# An antibody Fv against Modifier of suppressor tRNAs

Target, Modifier of suppressor tRNAs: MYDVKRVIEICEEAYEKVEVVDMGNYTKIKTFYTKVCFFDEPCEMVCEYIVGVMESGIVVTRFKDKRMMVFKTIEEFSYWVGA

Starting Fv, numbered sequentially along each chain: VH: QVQLVQSGAEVKKPGSSVKVSCKASGGLHPRDAISWVRQAPGQGLEWMGWIYLDDGNTNYAQKFQGRVIITADESSNTAYMELNSLKSEDTAVYYCAKTRNNLLLLLLNPKAKLREIWGQGTMVTVSS VL: DIVLTQTPLSLPVSLGDQASISCRSSQSLLSKYGVSLLHWYLQKPGQSPKLLIYKVSNRASGVPDRFSGSGSGTDFTLKISRVEAEDLGVYFCSQNLLYRPRTFGAGTKLELK

A model of the two together, with the target as the first chain:
Amino acid sequence: MYDVKRVIEICEEAYEKVEVVDMGNYTKIKTFYTKVCFFDEPCEMVCEYIVGVMESGIVVTRFKDKRMMVFKTIEEFSYWVGA
Amino acid sequence: QVQLVQSGAEVKKPGSSVKVSCKASGGLHPRDAISWVRQAPGQGLEWMGWIYLDDGNTNYAQKFQGRVIITADESSNTAYMELNSLKSEDTAVYYCAKTRNNLLLLLLNPKAKLREIWGQGTMVTVSS
Amino acid sequence: DIVLTQTPLSLPVSLGDQASISCRSSQSLLSKYGVSLLHWYLQKPGQSPKLLIYKVSNRASGVPDRFSGSGSGTDFTLKISRVEAEDLGVYFCSQNLLYRPRTFGAGTKLELK
């Protein structure tokens, strides 16, 4: 079983900033990254995830549309999230 | 192993359309951009356009404006390129490429790496 | 569009030779941040292109140190210090400026004499 602490560490390495809220049964993770917007100006993008760590893997749900992703290993999650 | 897997070869008649798919086995991420590049037999690479996944915005090369449509479906981890009004000169291998959308980071951070993978290519033959 | 002119178009070599490939841009690739998004790709026969060098001089993961890139502004060079059989194929330079169409050079075929 994977520790949610390791998931958070991977997000902190992959994103410019993360904000984490422990909800008891699950963890909310806001991730922040920069992209180029109109007129070549940087803008900050925010994506919020609900993360549950289970025996079978890491379940990540994107807050805005409830899309669920399941990662069987920490390595799969690390590859998907990495910069 | 992460890769982009494209749909199979197609033979088309002039005036018809083709839609090529590109599935990302490692998933699509909001920070990704998907580019489409073609290569006519024995020739170089020609960029057709891209889509940014965080907002769905597309940019097309002027040559293809009005004929190409690039889309993506995050739920199936698949991007698509549709080319309309086919001509014999559209005969080419069509590649998709996935770039983690770090363009500003690449410009601002000397140590930032470019992350890019390419699909295997899809041969589209246009003949009467 | 920004035109990239590669020379030579064909480069015959013997194994162990040093090889040098030029890419000249029709306009400066220096961004307002002091960085040029000029990349080099190798396409082996029957394969898709693979990233070799990014941002002028940075080797992609797994690329041997016999490959080096240099240049600035409009003139860029890829060098191979000792050509090996696995290095044969077509080399492309590519540029990407913000909100500009990405373009490629015509390619340089590295082949045995």

All structures and binding effects described here were predicted, not measured.

## CDR-H3 and CDR-L3

The model suggested that heavy-chain R100K with light-chain Y99R left affinity lower than in the starting design, the initial reference. R100 had hydrogen-bonded to the backbone of target W80 and G82, while Y99 lay against target V36 and D40 and bonded to the C37 backbone. The candidate could not be placed reliably, and neither substitution could be blamed alone.

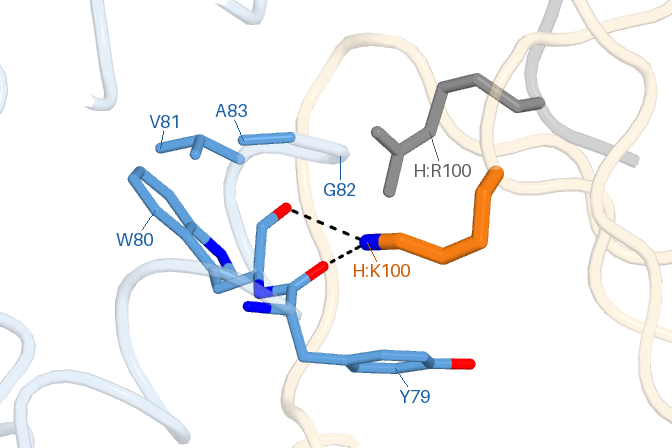
Heavy-chain R100K beside target Y79 to A83, with the old side chain gray, the new one orange and target residues blue. Throughout, dashed lines are the polar contacts of just the one model drawn; the text goes by what most predictions agree on, which may be fewer bonds.

With heavy-chain R115Y, predicted binding came out weaker than for the reference. This CDR-H3 arginine had hydrogen-bonded to the backbone of Y79, G82 and A83 at the target's C-terminus. The new pose was uncertain, but tyrosine's single hydroxyl probably could not replace a guanidinium group's several donors.

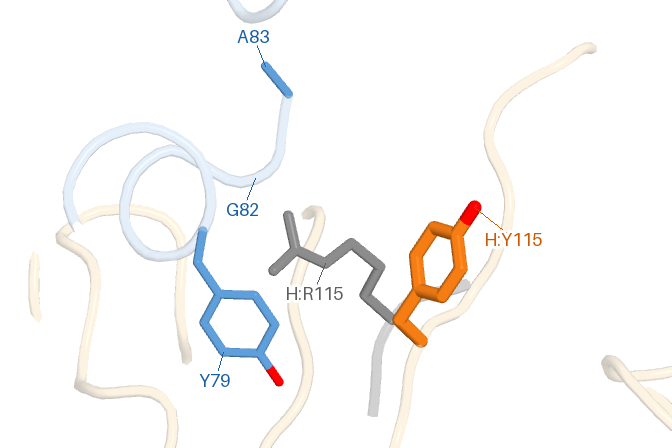
Heavy-chain R115Y with target Y79, G82 and A83.

## CDR-H1 and CDR-L3

Under heavy-chain R31K, the modelled interaction was disfavored. R31, in CDR-H1, had rested on target Y15 and Y33 and hydrogen-bonded to the backbone of A14, V81 and G82. Lysine kept the charge but gave no dependable pose, suggesting that arginine's flat, branched tip mattered.

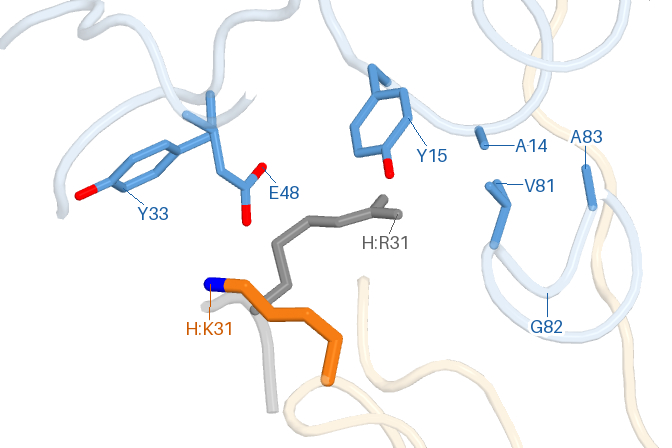
Heavy-chain R31K with target residues including A14, Y15, Y33 and V81.

Computationally, the candidate carrying heavy-chain R31Y bound far less favorably than the reference. Its placement was also unresolved. A ring might have suited the target's tyrosines, but like lysine it probably could not reproduce arginine's spread of backbone hydrogen bonds. R31 stayed.

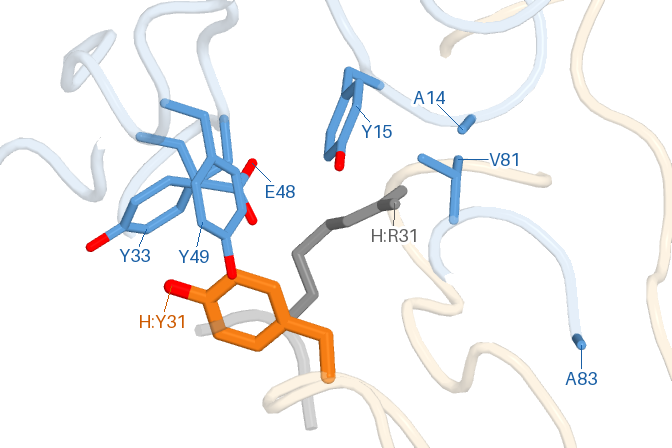
Heavy-chain R31Y with target residues including A14, Y15, Y33 and V81.

For heavy-chain G27S with light-chain L98F, the predicted verdict was an improved binder. G27 had only grazed target W80, whereas serine packed against M69. Light-chain L98 had contacted target V36 and D40, and phenylalanine kept the D40 contact. The added CDR-H1 packing may have helped, though the substitutions were not separated. This candidate became the reference.

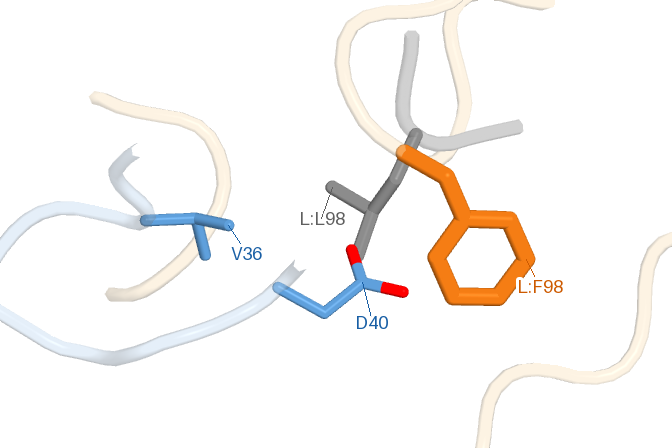
Light-chain L98F with target V36 and D40.

Carrying heavy-chain S27W and P30Y, the Fv formed a far weaker predicted interaction than the reference. Serine had sat against target M69 and proline against C47, both strand residues. No trustworthy pose emerged. Two large rings may have crowded this surface, or losing proline may have loosened the loop.

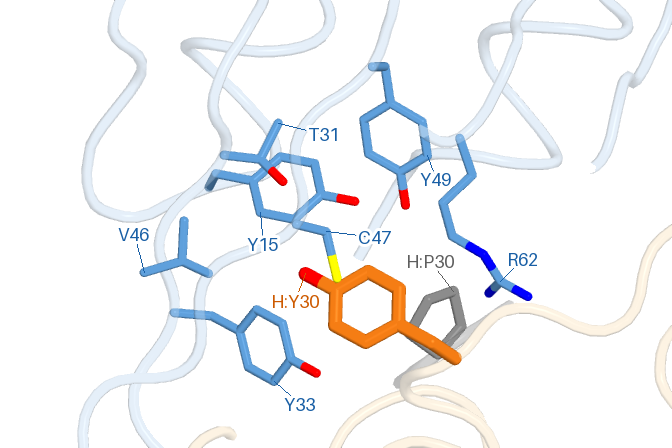
Heavy-chain P30Y laid onto the reference pose, near target residues including Y33, C47 and Y49.

## Loops around the target's strands

The model suggested that heavy-chain D55I left affinity far lower than before. This CDR-H2 aspartate had formed a salt bridge with target K35. The candidate's pose was uncertain, but isoleucine could offer the lysine no countercharge, a likely reason for the drop.

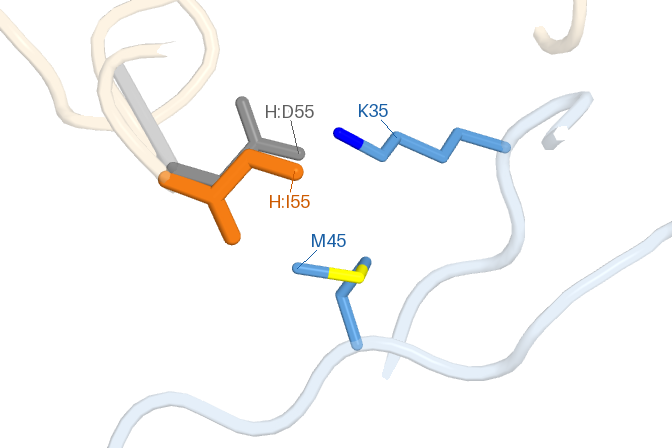
Heavy-chain D55I laid onto the reference pose, with target K35 and M45.

With heavy-chain L104I and light-chain Y99N, predicted binding came out about equal to the reference. Isoleucine kept leucine's packing on target T34, K35 and V36 but lost P42. Asparagine touched V36, giving up tyrosine's packing on F39 and D40 and its bond to the F39 backbone. These positions seemed tolerant, though opposing effects could have cancelled. Neither substitution was kept.

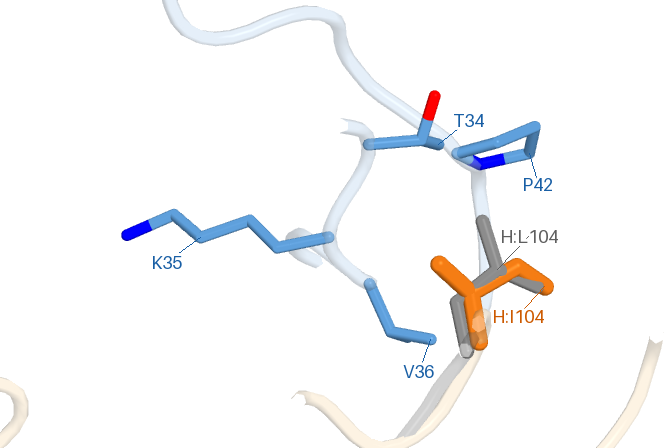
Heavy-chain L104I with target T34, K35, V36 and P42.

Under heavy-chain L28F and L103D, the modelled interaction was strongly favored, and this candidate became the reference. Position 28 kept its backbone hydrogen bond to target W80. L103 had made no consistent contact, and aspartate only brushed target T34. Elsewhere, light-chain Y33 gained packing on target V36, while heavy-chain R31 and R115 lost their bonds to G82 and L104 left K35. These contacts did not explain so large a gain.

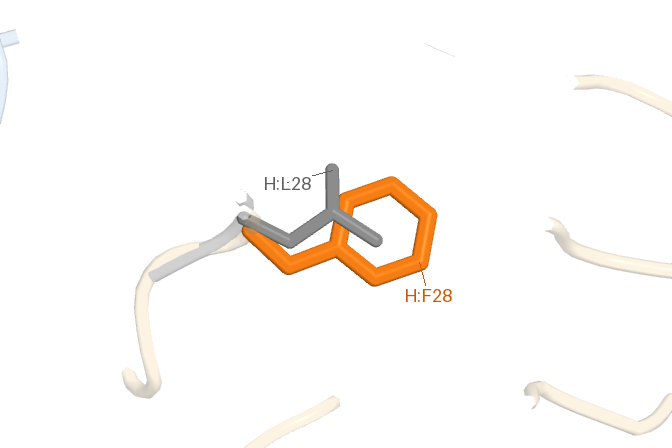
Heavy-chain L28F, with no target residue close enough to be drawn.

Computationally, the candidate carrying heavy-chain D54E and light-chain F98W bound much less favorably than the reference. D54 had paired with target K35, hydrogen-bonded to Y33 and packed on M45, while F98 had rested on V36. Both substitutions added size while keeping similar chemistry. The lack of a reliable pose hinted that at least one site had little room to spare.

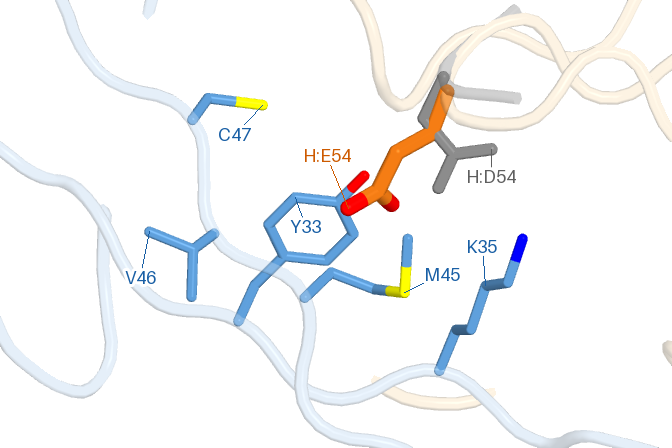
Heavy-chain D54E laid onto the reference pose, near target Y33, K35 and M45.

For heavy-chain P30N with light-chain Y33R, the predicted verdict was a severely impaired binder. Asparagine traded proline's contact with target C47 for E48 and Y49. Arginine kept tyrosine's bond to the target D40 backbone but lost its packing on V36. The pose shifted, and heavy-chain R31 left target Y33 and gained a salt bridge with E48, while heavy-chain D55 lost its bridge to K35. The new contacts apparently could not repay those losses.

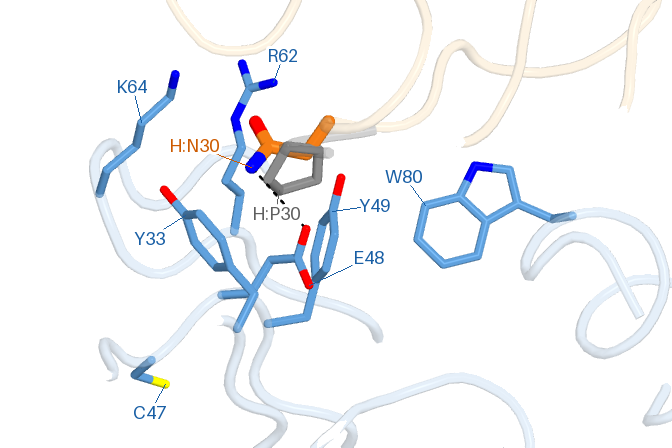
Heavy-chain P30N with target residues including C47, E48 and Y49.

Carrying heavy-chain S27M and light-chain Y99F, the Fv formed a predicted interaction that roughly matched the reference. Methionine kept the contact with target M69 and reached F71, while phenylalanine moved from D40 to C37 and F38. More hydrophobic contact brought no clear net benefit, and the reference stood.

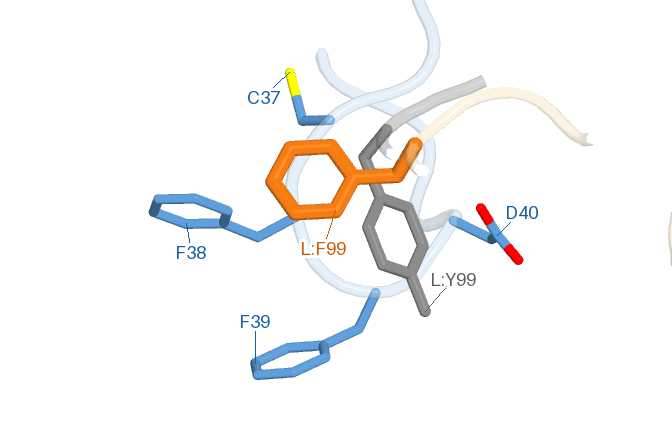
Light-chain Y99F with target C37, F38, F39 and D40.

The model suggested that heavy-chain Y52M with N102D left affinity far lower than before. Y52, in CDR-H2, had only skimmed target K35, and methionine made no lasting contact. N102, in CDR-H3, had packed against K35, but aspartate scarcely reached it and formed no salt bridge. Such small contact changes left the size of the loss unexplained.

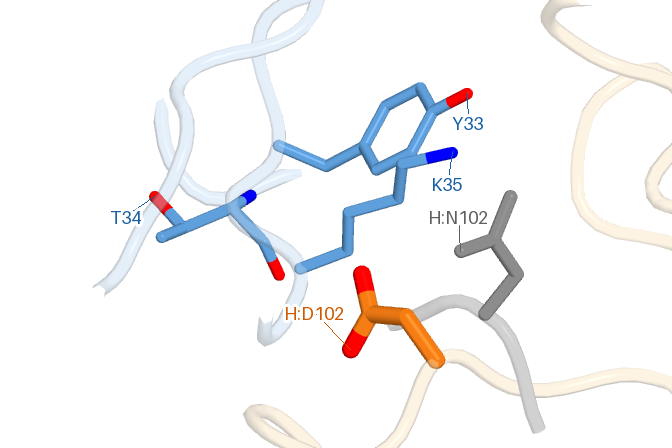
Heavy-chain N102D with target Y33, T34 and K35.

## CDR-H3 beside the target's C-terminal helix

With heavy-chain R100L, predicted binding came out stronger, making this candidate the reference. Arginine had bonded to the backbone of target W80 and V81 and packed on A83, whereas leucine only brushed V81 and G82. Heavy-chain R31 also lost its bond to A14. Further along CDR-H3, however, L104 gained packing on target K35 and a backbone-to-backbone hydrogen bond with V36, and L105 met target Y33. The benefit probably came from the loop settling better against that strand.

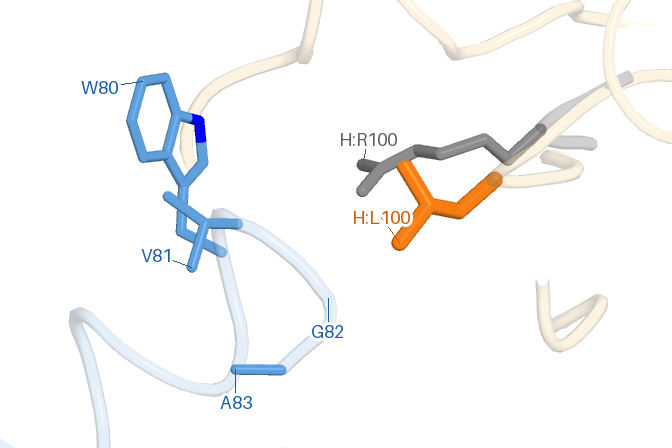
Heavy-chain R100L with target W80, V81, G82 and A83.

Under heavy-chain L100V, the modelled interaction was strongly disfavored, and no convincing pose was found. Leucine had had little target contact to lose. Valine is shorter and branches closer to the backbone than either leucine or arginine, so it may have distorted CDR-H3.

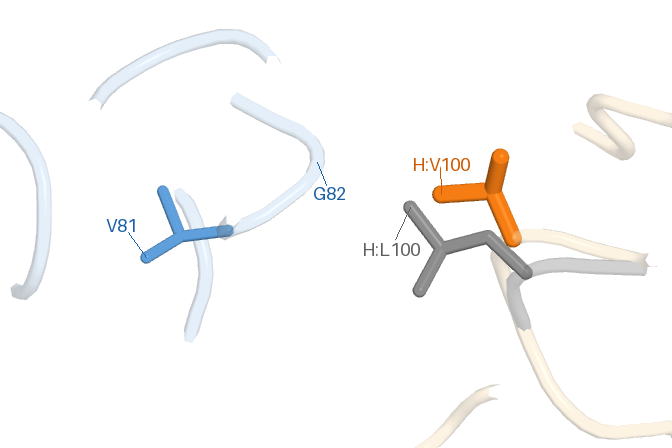
Heavy-chain L100V with target V81 and G82.

Computationally, the candidate carrying heavy-chain I117V bound far less favorably than the reference. Both residues only grazed target Y79, yet heavy-chain L104 lost its backbone bond with target V36, L107 left V36 and L108 left K35. New contacts from heavy-chain R31 to A14, L104 to T34 and R115 to A83 did not compensate. The missing methyl group may have supported the loop's shape.

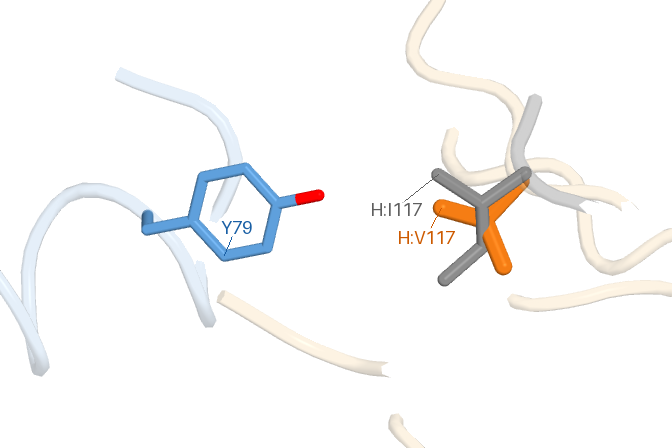
Heavy-chain I117V with target Y79.

## The assembled interface

The best design carried heavy-chain G27S, L28F, R100L and L103D with light-chain L98F. It had a confidently modelled interface and was predicted to bind far better than the start.

Final Fv: VH: QVQLVQSGAEVKKPGSSVKVSCKASGSFHPRDAISWVRQAPGQGLEWMGWIYLDDGNTNYAQKFQGRVIITADESSNTAYMELNSLKSEDTAVYYCAKTLNNDLLLLLNPKAKLREIWGQGTMVTVSS VL: DIVLTQTPLSLPVSLGDQASISCRSSQSLLSKYGVSLLHWYLQKPGQSPKLLIYKVSNRASGVPDRFSGSGSGTDFTLKISRVEAEDLGVYFCSQNLFYRPRTFGAGTKLELK

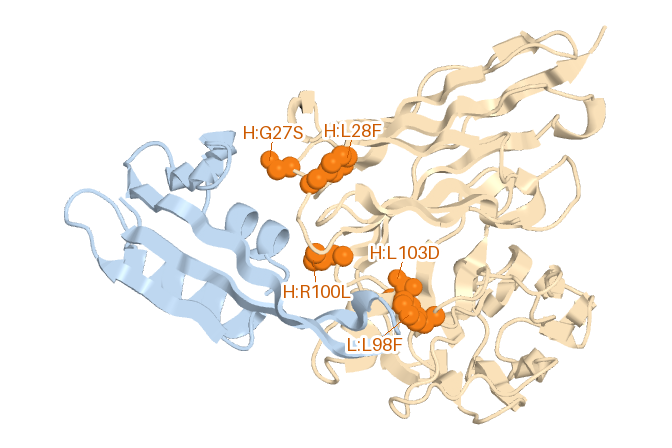
The final complex, with the target pale blue, the Fv pale orange and side chains that differ from the start as orange spheres.

Along the target's Y33 to V36 strand, the predictions favor acidic partners for K35, supplied by heavy-chain D54 and D55, and aliphatic packing from heavy-chain L104, L105, L107 and L108. Light-chain aromatics Y33, F98 and Y99 cover target V36 and D40, with light-chain K32 pairing with D40.

At the target's C-terminal helix, they favor arginines at heavy-chain 31 and 115 to donate backbone hydrogen bonds. Heavy-chain H29 bonds to target Y15 and packs on W80, and framework E74 pairs with target R62 and R67, though neither was varied. Leucine at heavy-chain 100 and isoleucine at 117 are preferred despite little direct contact, probably because they shape CDR-H3.

The predictions argue against lysine or tyrosine at heavy-chain 31, tyrosine at 115, a hydrophobic replacement for D55, and valine at 100 or 117. Replacing heavy-chain P30, enlarging D54 and altering Y52 or N102 also look risky, though each was tried only alongside another substitution.